# Reading a Nanobody Interface on the AbiEi Antitoxin

The target is AbiEi, a bacterial transcriptional regulator that serves as the antitoxin of a type IV toxin-antitoxin system. The sequence used here may be one domain of it.

Target sequence: MLLEDGTLKKLSQGLYYYPKITAFGDSPPKEDQLVRSFLKDDRFLLTSPNTYNRLGIGTTQLYNKRTVYNHKRHGEFKLGTRIFDFRMKAHFPKQLTPEFLLVDLVNNLDALGEDKQLILKNVLDKAKNMNTKKLIKSISAYGSIKAKKVFEPLL

The site combines three kinds of surface. Strands supply the target's Asp85, Arg87 and Met88. Loops supply His71 to His74, Lys89 to His91, Gly143 and Ser144. Helices supply Asn107 to Ala111, Ile145 and Lys148. It is rich in positive charge, with acidic and nonpolar patches between.

The binder is a nanobody, a single antibody domain that reaches its target mainly through three loops, CDR1 to CDR3. Its residues are numbered sequentially along the chain.

Starting nanobody: QVQLVESGGGLVQAGGSLRLSCAASGRTISDYDMGWFRQAPGKERESVAAIWWSGGSTHYADSVKGRFTISRDNSKNTVYLQMNSLKPEDTAVYYCAALGDGYDSRGKRNDYWGQGTQVTVSS

Predicted complex (target, then binder):
Amino acid sequence: MLLEDGTLKKLSQGLYYYPKITAFGDSPPKEDQLVRSFLKDDRFLLTSPNTYNRLGIGTTQLYNKRTVYNHKRHGEFKLGTRIFDFRMKAHFPKQLTPEFLLVDLVNNLDALGEDKQLILKNVLDKAKNMNTKKLIKSISAYGSIKAKKVFEPLL
Amino acid sequence: QVQLVESGGGLVQAGGSLRLSCAASGRTISDYDMGWFRQAPGKERESVAAIWWSGGSTHYADSVKGRFTISRDNSKNTVYLQMNSLKPEDTAVYYCAALGDGYDSRGKRNDYWGQGTQVTVSS
């Protein structure tokens, strides 16, 4: 299934990647490219629960799963060797920000293997040190009802 | 627990219209992002339209923009899909879904799906 330039190869129904070229050229496609091929849509945000560790609030768990906020697919799909959790959302940012990640962490906290009470305390402490206007915008735009309750003292 | 039941499907001529309803029971859907999805034979299930819980913001697949309208009536705990200018390629089983944020404490996803309603568009 070689195509002209940038040859694609089918991995599963509706999924393609650039195959290894025998002249020691291209390597297997990046996760972003796998997701783009699967969705056939550029409007998505690829992230992971592992990114919450960058907030420095005590999350410690490592996950082998990626999260894809998008407008087209919903559910878990195995693409290559990794499980991608496609979550259809009306709104998500073009790129990750600390404010979005903090809100997203609270939205998803019940699904994490973390000490919920400790993390929520640290979330509020972290929020006090963030840009208030940016955080309020992120809470309003992306927060679940639970997240809005958690952040209510700051509003 | 949310139970979703779709209705309003059927056979319709190309160019015609149908209105799908998704009645929810067991819990109010006012807190959920709601979506309509469809699956044609031999294809993956795909999003058709979605409506966000707090603002009424909507999203549509490119293939249905301008023809389909999603709406919700929280007082009736119901979501609708108005389907106009129907084409044979719109033929599919249509599913209503309540889209949760991640997983519950038992590790199960918080999503709820209806059983589906068949829409068939004849030329």

All structures and binding outcomes below are computed, and none has been measured. Each round tests substitutions on the current lead, which at first is the starting design.

## 1. p.Gly55Asp/p.Tyr103Phe

How is predicted binding affected by p.Gly55Asp/p.Tyr103Phe, one substitution in CDR2 and one in CDR3?

Result: Positively. The pair is predicted to bind better and becomes the current lead.

Binder Gly55 has no steady contact, while Asp55 lightly meets the target's His91. Tyr103 hydrogen-bonds to the target's Lys65 and rests on Ala111; Phe103 gives up that bond and lies against Asn108, Asp110 and Ala111. Wider packing by the ring may help, but the whole pose shifts, and the two changes can't be separated.

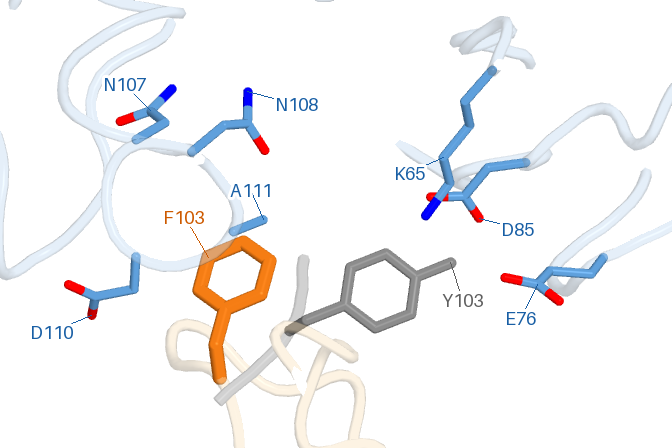
Close-up of p.Tyr103Phe, with the old side chain gray, the new one orange and target residues, including Lys65, Asn108, Asp110 and Ala111, blue. Dashes in these pictures mark polar contacts in a single prediction; the discussion ignores those that don't recur across predictions.

## 2. p.Trp53Arg/p.Asp55Ser/p.Leu99Arg

Is predicted binding gained or reduced with p.Trp53Arg/p.Asp55Ser/p.Leu99Arg?

Result: Reduced, and by a large margin in the prediction. The current lead stays.

In the lead, CDR2's Trp53 rests on the target's Ile145, Asp55 grazes His91, and CDR3's Leu99 covers His74. The variant has no reliable modelled pose, so its new contacts can't be read. A likely factor is that two nonpolar side chains become charged where they had been packing, though the round doesn't say which change matters most.

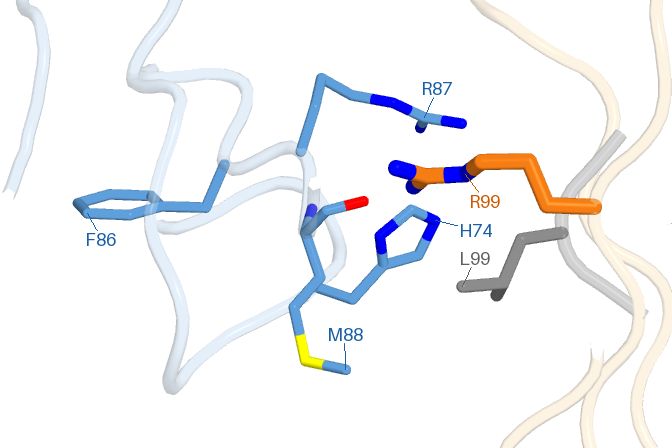
Close-up of p.Leu99Arg, laid onto the earlier design's pose, near the target's His74, Phe86, Arg87 and Met88.

## 3. p.Ser54Lys

Does p.Ser54Lys, in CDR2, do anything to predicted binding at all?

Result: Yes, it is predicted to strengthen it. Lys54 is carried forward in the new current lead.

Ser54 makes only slight contact with the target's Lys148. The lysine side chain hydrogen-bonds to the backbone of the target's Gly143, although it also sits near Lys148, which carries the same charge. The longer side chain probably gains more from the new bond than it loses to repulsion.

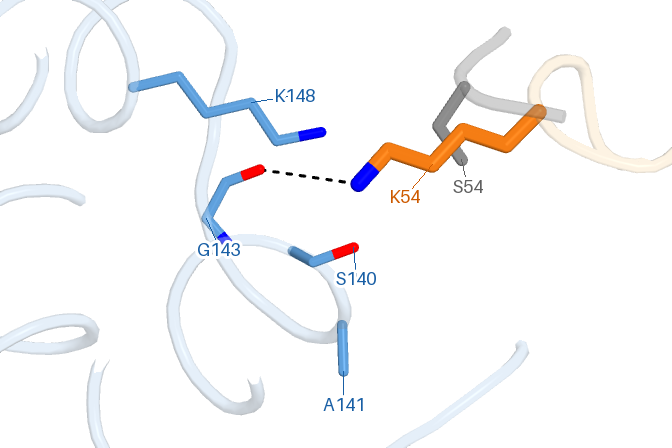
Close-up of p.Ser54Lys near the target's Ser140, Ala141, Gly143 and Lys148.

## 4. p.Trp52Tyr/p.Leu99Phe/p.Asn110Asp

Good or bad for predicted binding: p.Trp52Tyr/p.Leu99Phe/p.Asn110Asp?

Result: Good. The model favors the trio, and all three substitutions enter the current lead.

In CDR2, Trp52 lies on the target's Met88, Lys89 and Ala90; Tyr52 keeps the last two. In CDR3, residue 99 covers His74 both before and after, and residue 110 has no steady contact either way. Binder Glu44 also loses its packing on the target's Phe77. These contacts don't explain the gain, and credit can't be divided among the three.

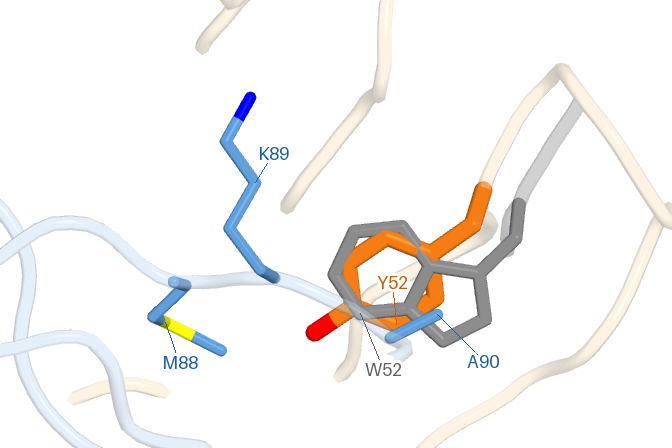
Close-up of p.Trp52Tyr near the target's Met88, Lys89 and Ala90.

## 5. p.Ser57Phe/p.Phe99Val/p.Phe103Arg

If p.Ser57Phe/p.Phe99Val/p.Phe103Arg were made, would predicted binding to the target suffer?

Result: Yes, it would suffer badly, according to the prediction. The current lead is unchanged.

CDR2's Ser57 lightly meets the target's Ala90, and Phe57 finds no steady contact. Val99 still rests on His74. Arg103 keeps Ala111 but loses Asn108 and Asp110, and binder Trp53 comes away from Ile145. Lost nonpolar packing is a plausible cause, shared among the changes in unknown proportion. The target's Asp110 is close by, yet no salt bridge with Arg103 appears.

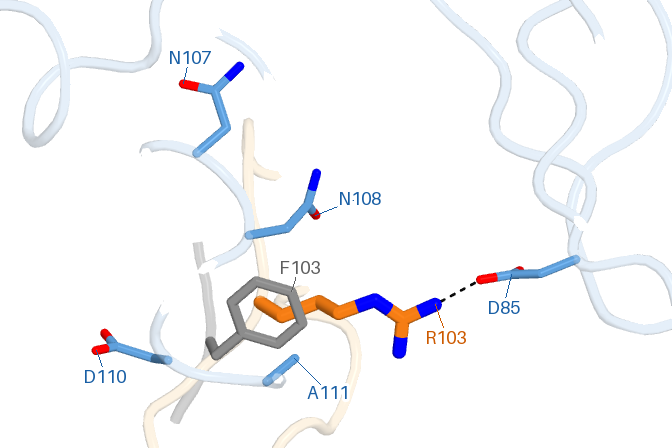
Close-up of p.Phe103Arg near the target's Asp85, Asn107, Asn108, Asp110 and Ala111.

## 6. p.Asp101Gly

True or false: relative to the current lead, p.Asp101Gly, in CDR3, would favor predicted binding to the target.

Result: False; it is predicted to disfavor binding strongly. Asp101 stays.

The aspartate packs against the target's Ser144, and its side chain hydrogen-bonds to the backbone of Ile145. Gly101 only skims Asn107 and Ser144. Glycine has no side chain with which to make that bond, which probably accounts for much of the loss. As a lone substitution, this is clean evidence about position 101.

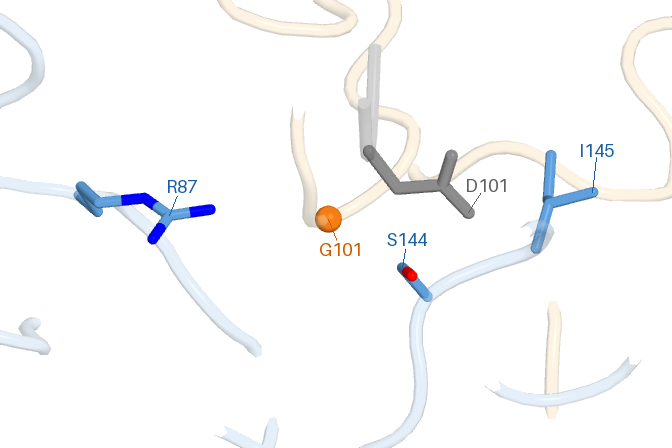
Close-up of p.Asp101Gly near the target's Arg87, Ser144 and Ile145.

## 7. p.Ser57Asp/p.Asp111Lys

How is predicted binding affected by p.Ser57Asp/p.Asp111Lys?

Result: Negatively, with a large computed loss. The current lead stays in place.

Ser57 makes only a light contact with the target's Ala90. CDR3's Asp111 does more, with a hydrogen bond to His74 and a salt bridge with Arg87. The variant can't be placed reliably. One likely problem is that Lys111 would turn an attraction to the target's Arg87 into a repulsion, but Asp57 may contribute too.

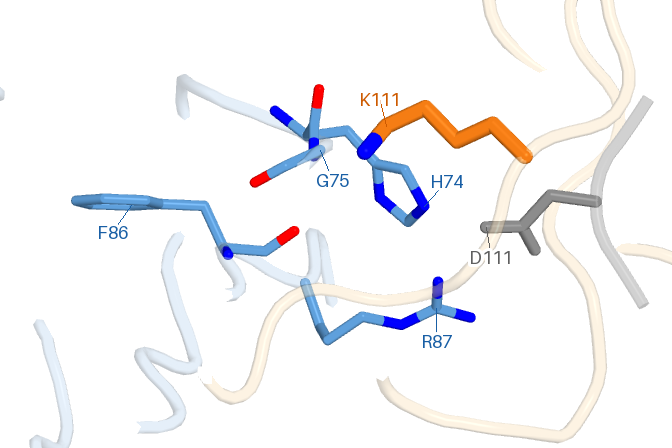
Close-up of p.Asp111Lys, laid onto the earlier design's pose, near the target's His74, Gly75, Phe86 and Arg87.

## 8. p.Arg109Phe

Is predicted binding gained or reduced with p.Arg109Phe, in CDR3?

Result: Reduced, and the predicted drop is large. Arg109 remains in the current lead.

Arg109 forms a salt bridge with the target's Asp85 and packs along Arg87, despite their like charges. With phenylalanine, the model settles on no trustworthy pose. Phenylalanine carries no charge to pair with Asp85, and this is the probable cost.

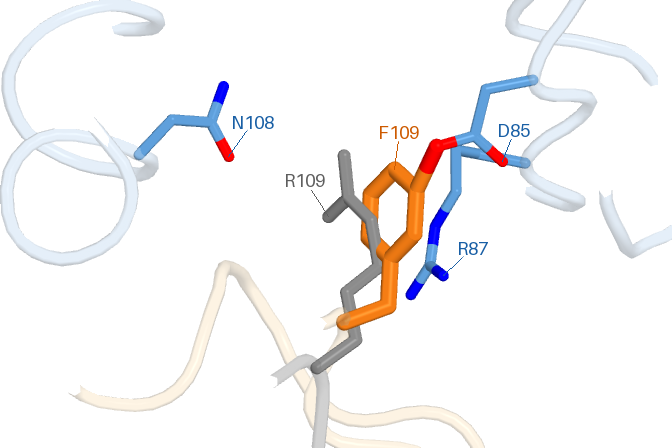
Close-up of p.Arg109Phe near the target's Asp85, Arg87 and Asn108.

## 9. p.Lys54His/p.Asp101Met/p.Asp111Trp

Does p.Lys54His/p.Asp101Met/p.Asp111Trp do anything to predicted binding at all?

Result: Yes, it is predicted to weaken it greatly. None of the three is kept.

The lead has Lys54 bonded to the backbone of the target's Gly143, Asp101 bonded to the backbone of Ile145, and Asp111 paired with Arg87 and His74. The variant's own contacts are too uncertain to read. Removing two acids from a positively charged site probably hurts, but the three effects can't be untangled.

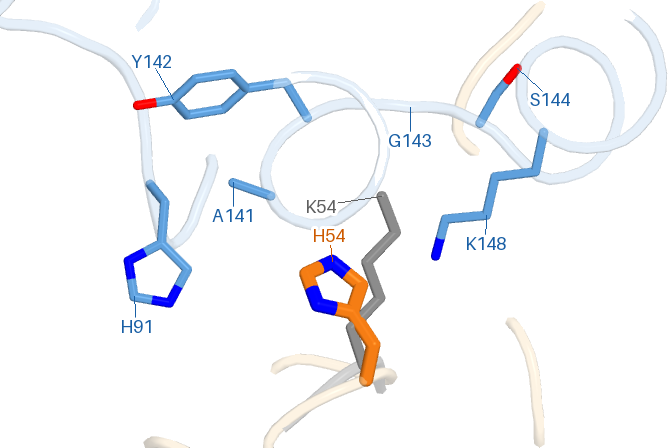
Close-up of p.Lys54His, laid onto the earlier design's pose, near the target's His91, Ala141, Gly143 and Lys148.

## 10. p.Tyr52Val

Good or bad for predicted binding: p.Tyr52Val, in CDR2?

Result: Bad, and by a wide predicted margin. Tyr52 stays.

Tyrosine lies across the target's Lys89 and Ala90; valine makes only slight contact with Ala90 and His91. Some neighbors find new contacts, such as binder Ser57 with the target's His91, but others lose theirs, such as binder Ser47 with Met88. Valine is probably too small, and lacks the aromatic ring, to cover this patch.

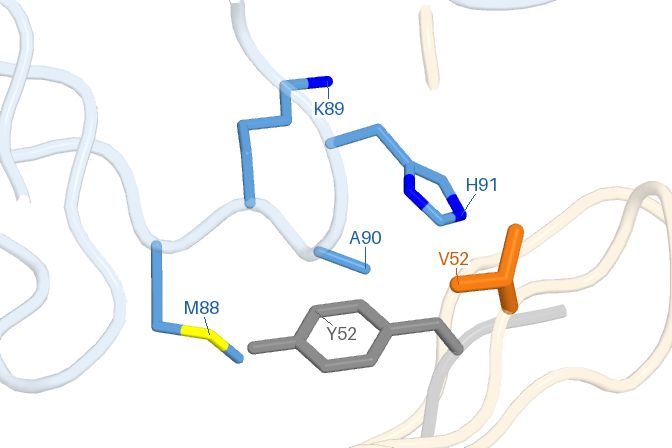
Close-up of p.Tyr52Val near the target's Met88, Lys89, Ala90 and His91.

## 11. p.Phe99Leu/p.Asp101Asn

If p.Phe99Leu/p.Asp101Asn were made, would predicted binding to the target suffer?

Result: Yes, it would suffer heavily in the model. The current lead holds.

Leu99 still covers the target's His74. Asn101 keeps Ser144 and gains a hydrogen bond to Lys89, but loses the bond to the backbone of Ile145. Asparagine is close to aspartate in size but has no negative charge, which may matter beside a lysine. How much is due to Leu99 remains open.

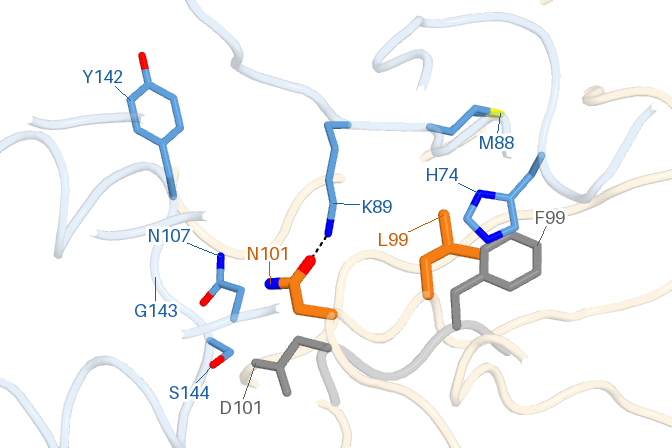
Close-up of p.Phe99Leu/p.Asp101Asn near the target's His74, Met88, Lys89 and Ser144.

## 12. p.Tyr52Phe

True or false: relative to the current lead, p.Tyr52Phe would favor predicted binding to the target.

Result: False; predicted binding is about the same. The lead keeps Tyr52.

Both side chains lie on the target's Lys89 and Ala90. The only difference is tyrosine's hydroxyl, which seems to add little here; the ring itself appears to do the work.

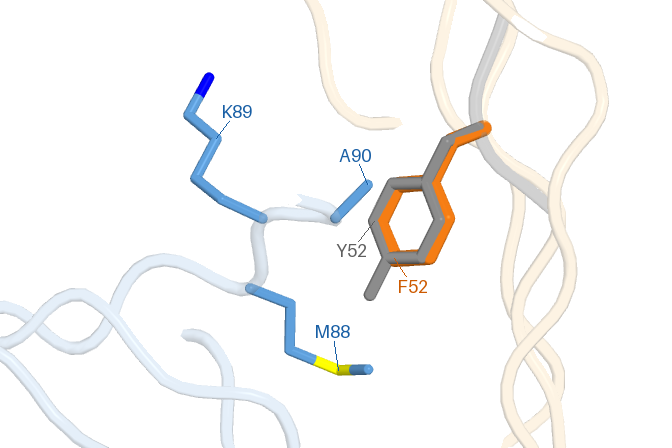
Close-up of p.Tyr52Phe near the target's Met88, Lys89 and Ala90.

## 13. p.Asp55Gln/p.Ser57Thr/p.Phe99Trp

How is predicted binding affected by p.Asp55Gln/p.Ser57Thr/p.Phe99Trp?

Result: Positively. The trio is predicted to bind better and is carried forward as the current lead.

Asp55 hydrogen-bonds to the target's His91; Gln55 instead packs on Ala90 and His91. Residue 57 touches Ala90 lightly throughout. Trp99 keeps His74, adds Met88, and bonds through its side chain to Met88's backbone. Nearby, binder Asp101 trades its bond to Ile145 for a salt bridge with the target's Lys89. The larger aromatic at 99 is a reasonable contributor, but not a proven one.

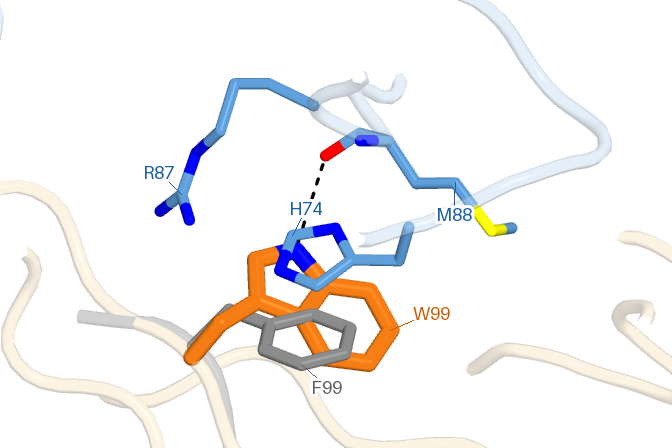
Close-up of p.Phe99Trp near the target's His74, Arg87 and Met88.

## 14. p.Tyr52His/p.Gly107Ala

Is predicted binding gained or reduced with p.Tyr52His/p.Gly107Ala?

Result: Reduced, with a large predicted loss. Neither substitution is kept.

Tyr52 covers the target's Lys89 and Ala90, while CDR3's Gly107 lightly meets Asp110 and Ala111. The variant has no dependable pose. Histidine is smaller and more polar than tyrosine, so it may cover the patch less well, but the alanine could also be at fault.

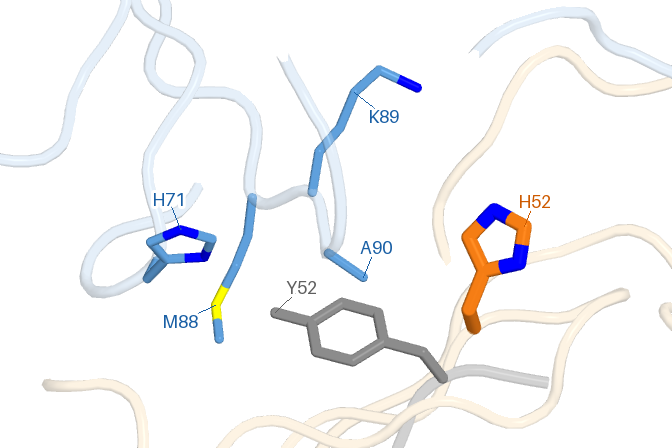
Close-up of p.Tyr52His near the target's His71, Met88, Lys89 and Ala90.

## 15. p.His59Asn/p.Asp111Thr

Does p.His59Asn/p.Asp111Thr do anything to predicted binding at all?

Result: Yes, it is predicted to weaken it. The current lead stays.

CDR2's His59 packs against the target's His71, and Asn59 only brushes it. Thr111 keeps a hydrogen bond to His74 but loses the salt bridge with Arg87. Threonine has no charge to offer that arginine, a likely part of the loss. Binder Asp101 also loses its salt bridge with Lys89.

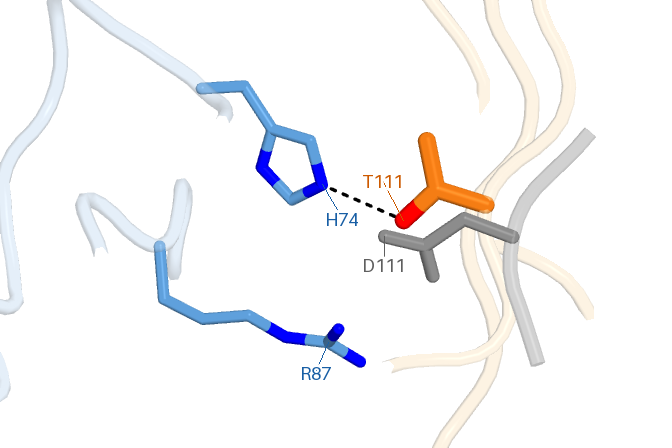
Close-up of p.Asp111Thr near the target's His74 and Arg87.

## 16. p.Asp101Gly/p.Phe103Ser/p.Arg109Ser

Good or bad for predicted binding: p.Asp101Gly/p.Phe103Ser/p.Arg109Ser?

Result: Bad. The model ranks the trio worse, and the lead is kept.

Gly101 loses the salt bridge with the target's Lys89. Ser103 gains hydrogen bonds to Arg87 and Asn108 but no longer packs on Asp110 or Ala111. Ser109 bonds to His74 and loses the salt bridge with Asp85. The new polar contacts probably don't make up for two lost charges and a lost ring.

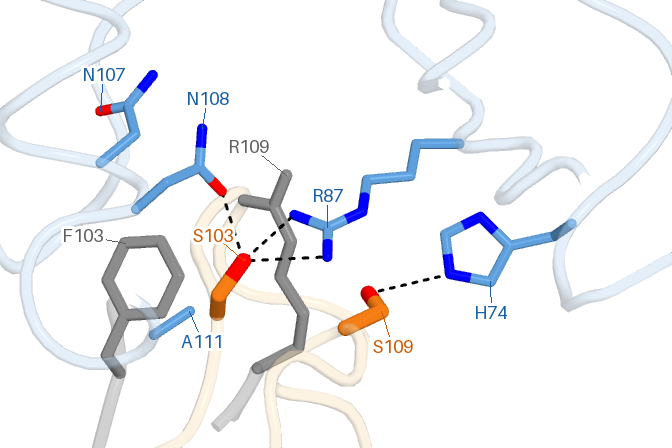
Close-up of p.Phe103Ser/p.Arg109Ser, with the old binder laid onto the new pose, near the target's His74, Arg87, Asn108 and Ala111.

## The best design

The best design is the lead from round 13. It differs from the start by p.Trp52Tyr/p.Ser54Lys/p.Gly55Gln/p.Ser57Thr/p.Leu99Trp/p.Tyr103Phe/p.Asn110Asp, and is predicted to bind far better.

Final nanobody: QVQLVESGGGLVQAGGSLRLSCAASGRTISDYDMGWFRQAPGKERESVAAIYWKQGTTHYADSVKGRFTISRDNSKNTVYLQMNSLKPEDTAVYYCAAWGDGFDSRGKRDDYWGQGTQVTVSS

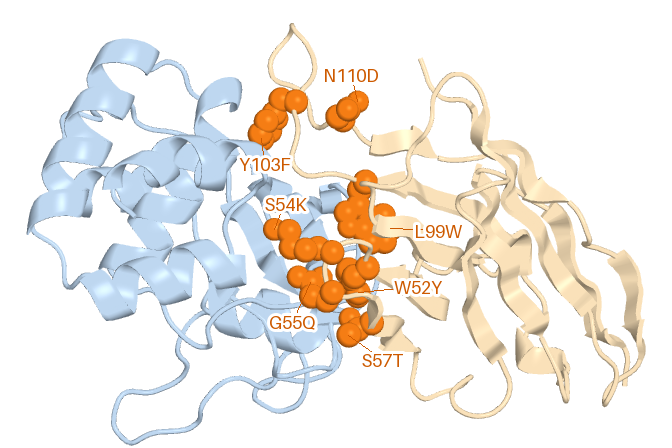
The whole final complex, with the target pale blue, the binder pale orange and the side chains that differ from the start shown as orange spheres.

## What this target wants from a binder

The predictions favor charges matched to the site. Position 101 wants aspartate: glycine alone is costly, and every bundle that replaces the acid also loses. Position 109 wants arginine, facing the target's Asp85; phenylalanine alone fails badly. Position 111 appears to want aspartate, facing Arg87, though its replacements were tested only in bundles.

They also favor aromatic cover. At 52, tyrosine and phenylalanine serve equally, while valine fails alone. At 99, tryptophan over His74 and Met88 looks best, and at 103 phenylalanine looks best, but both conclusions rest on combined substitutions. Trp53 and His59 seem worth keeping, on similarly mixed evidence.

At 54, lysine helps on its own by reaching Gly143's backbone. Gln55 arrives in a favorable bundle, while the roles of 57, 107 and 110 remain unsettled.

What to avoid, as far as the predictions go: removing or reversing the charges at 101, 109 and 111, shrinking the ring at 52, and, more tentatively, putting arginine where 53, 99 or 103 packs.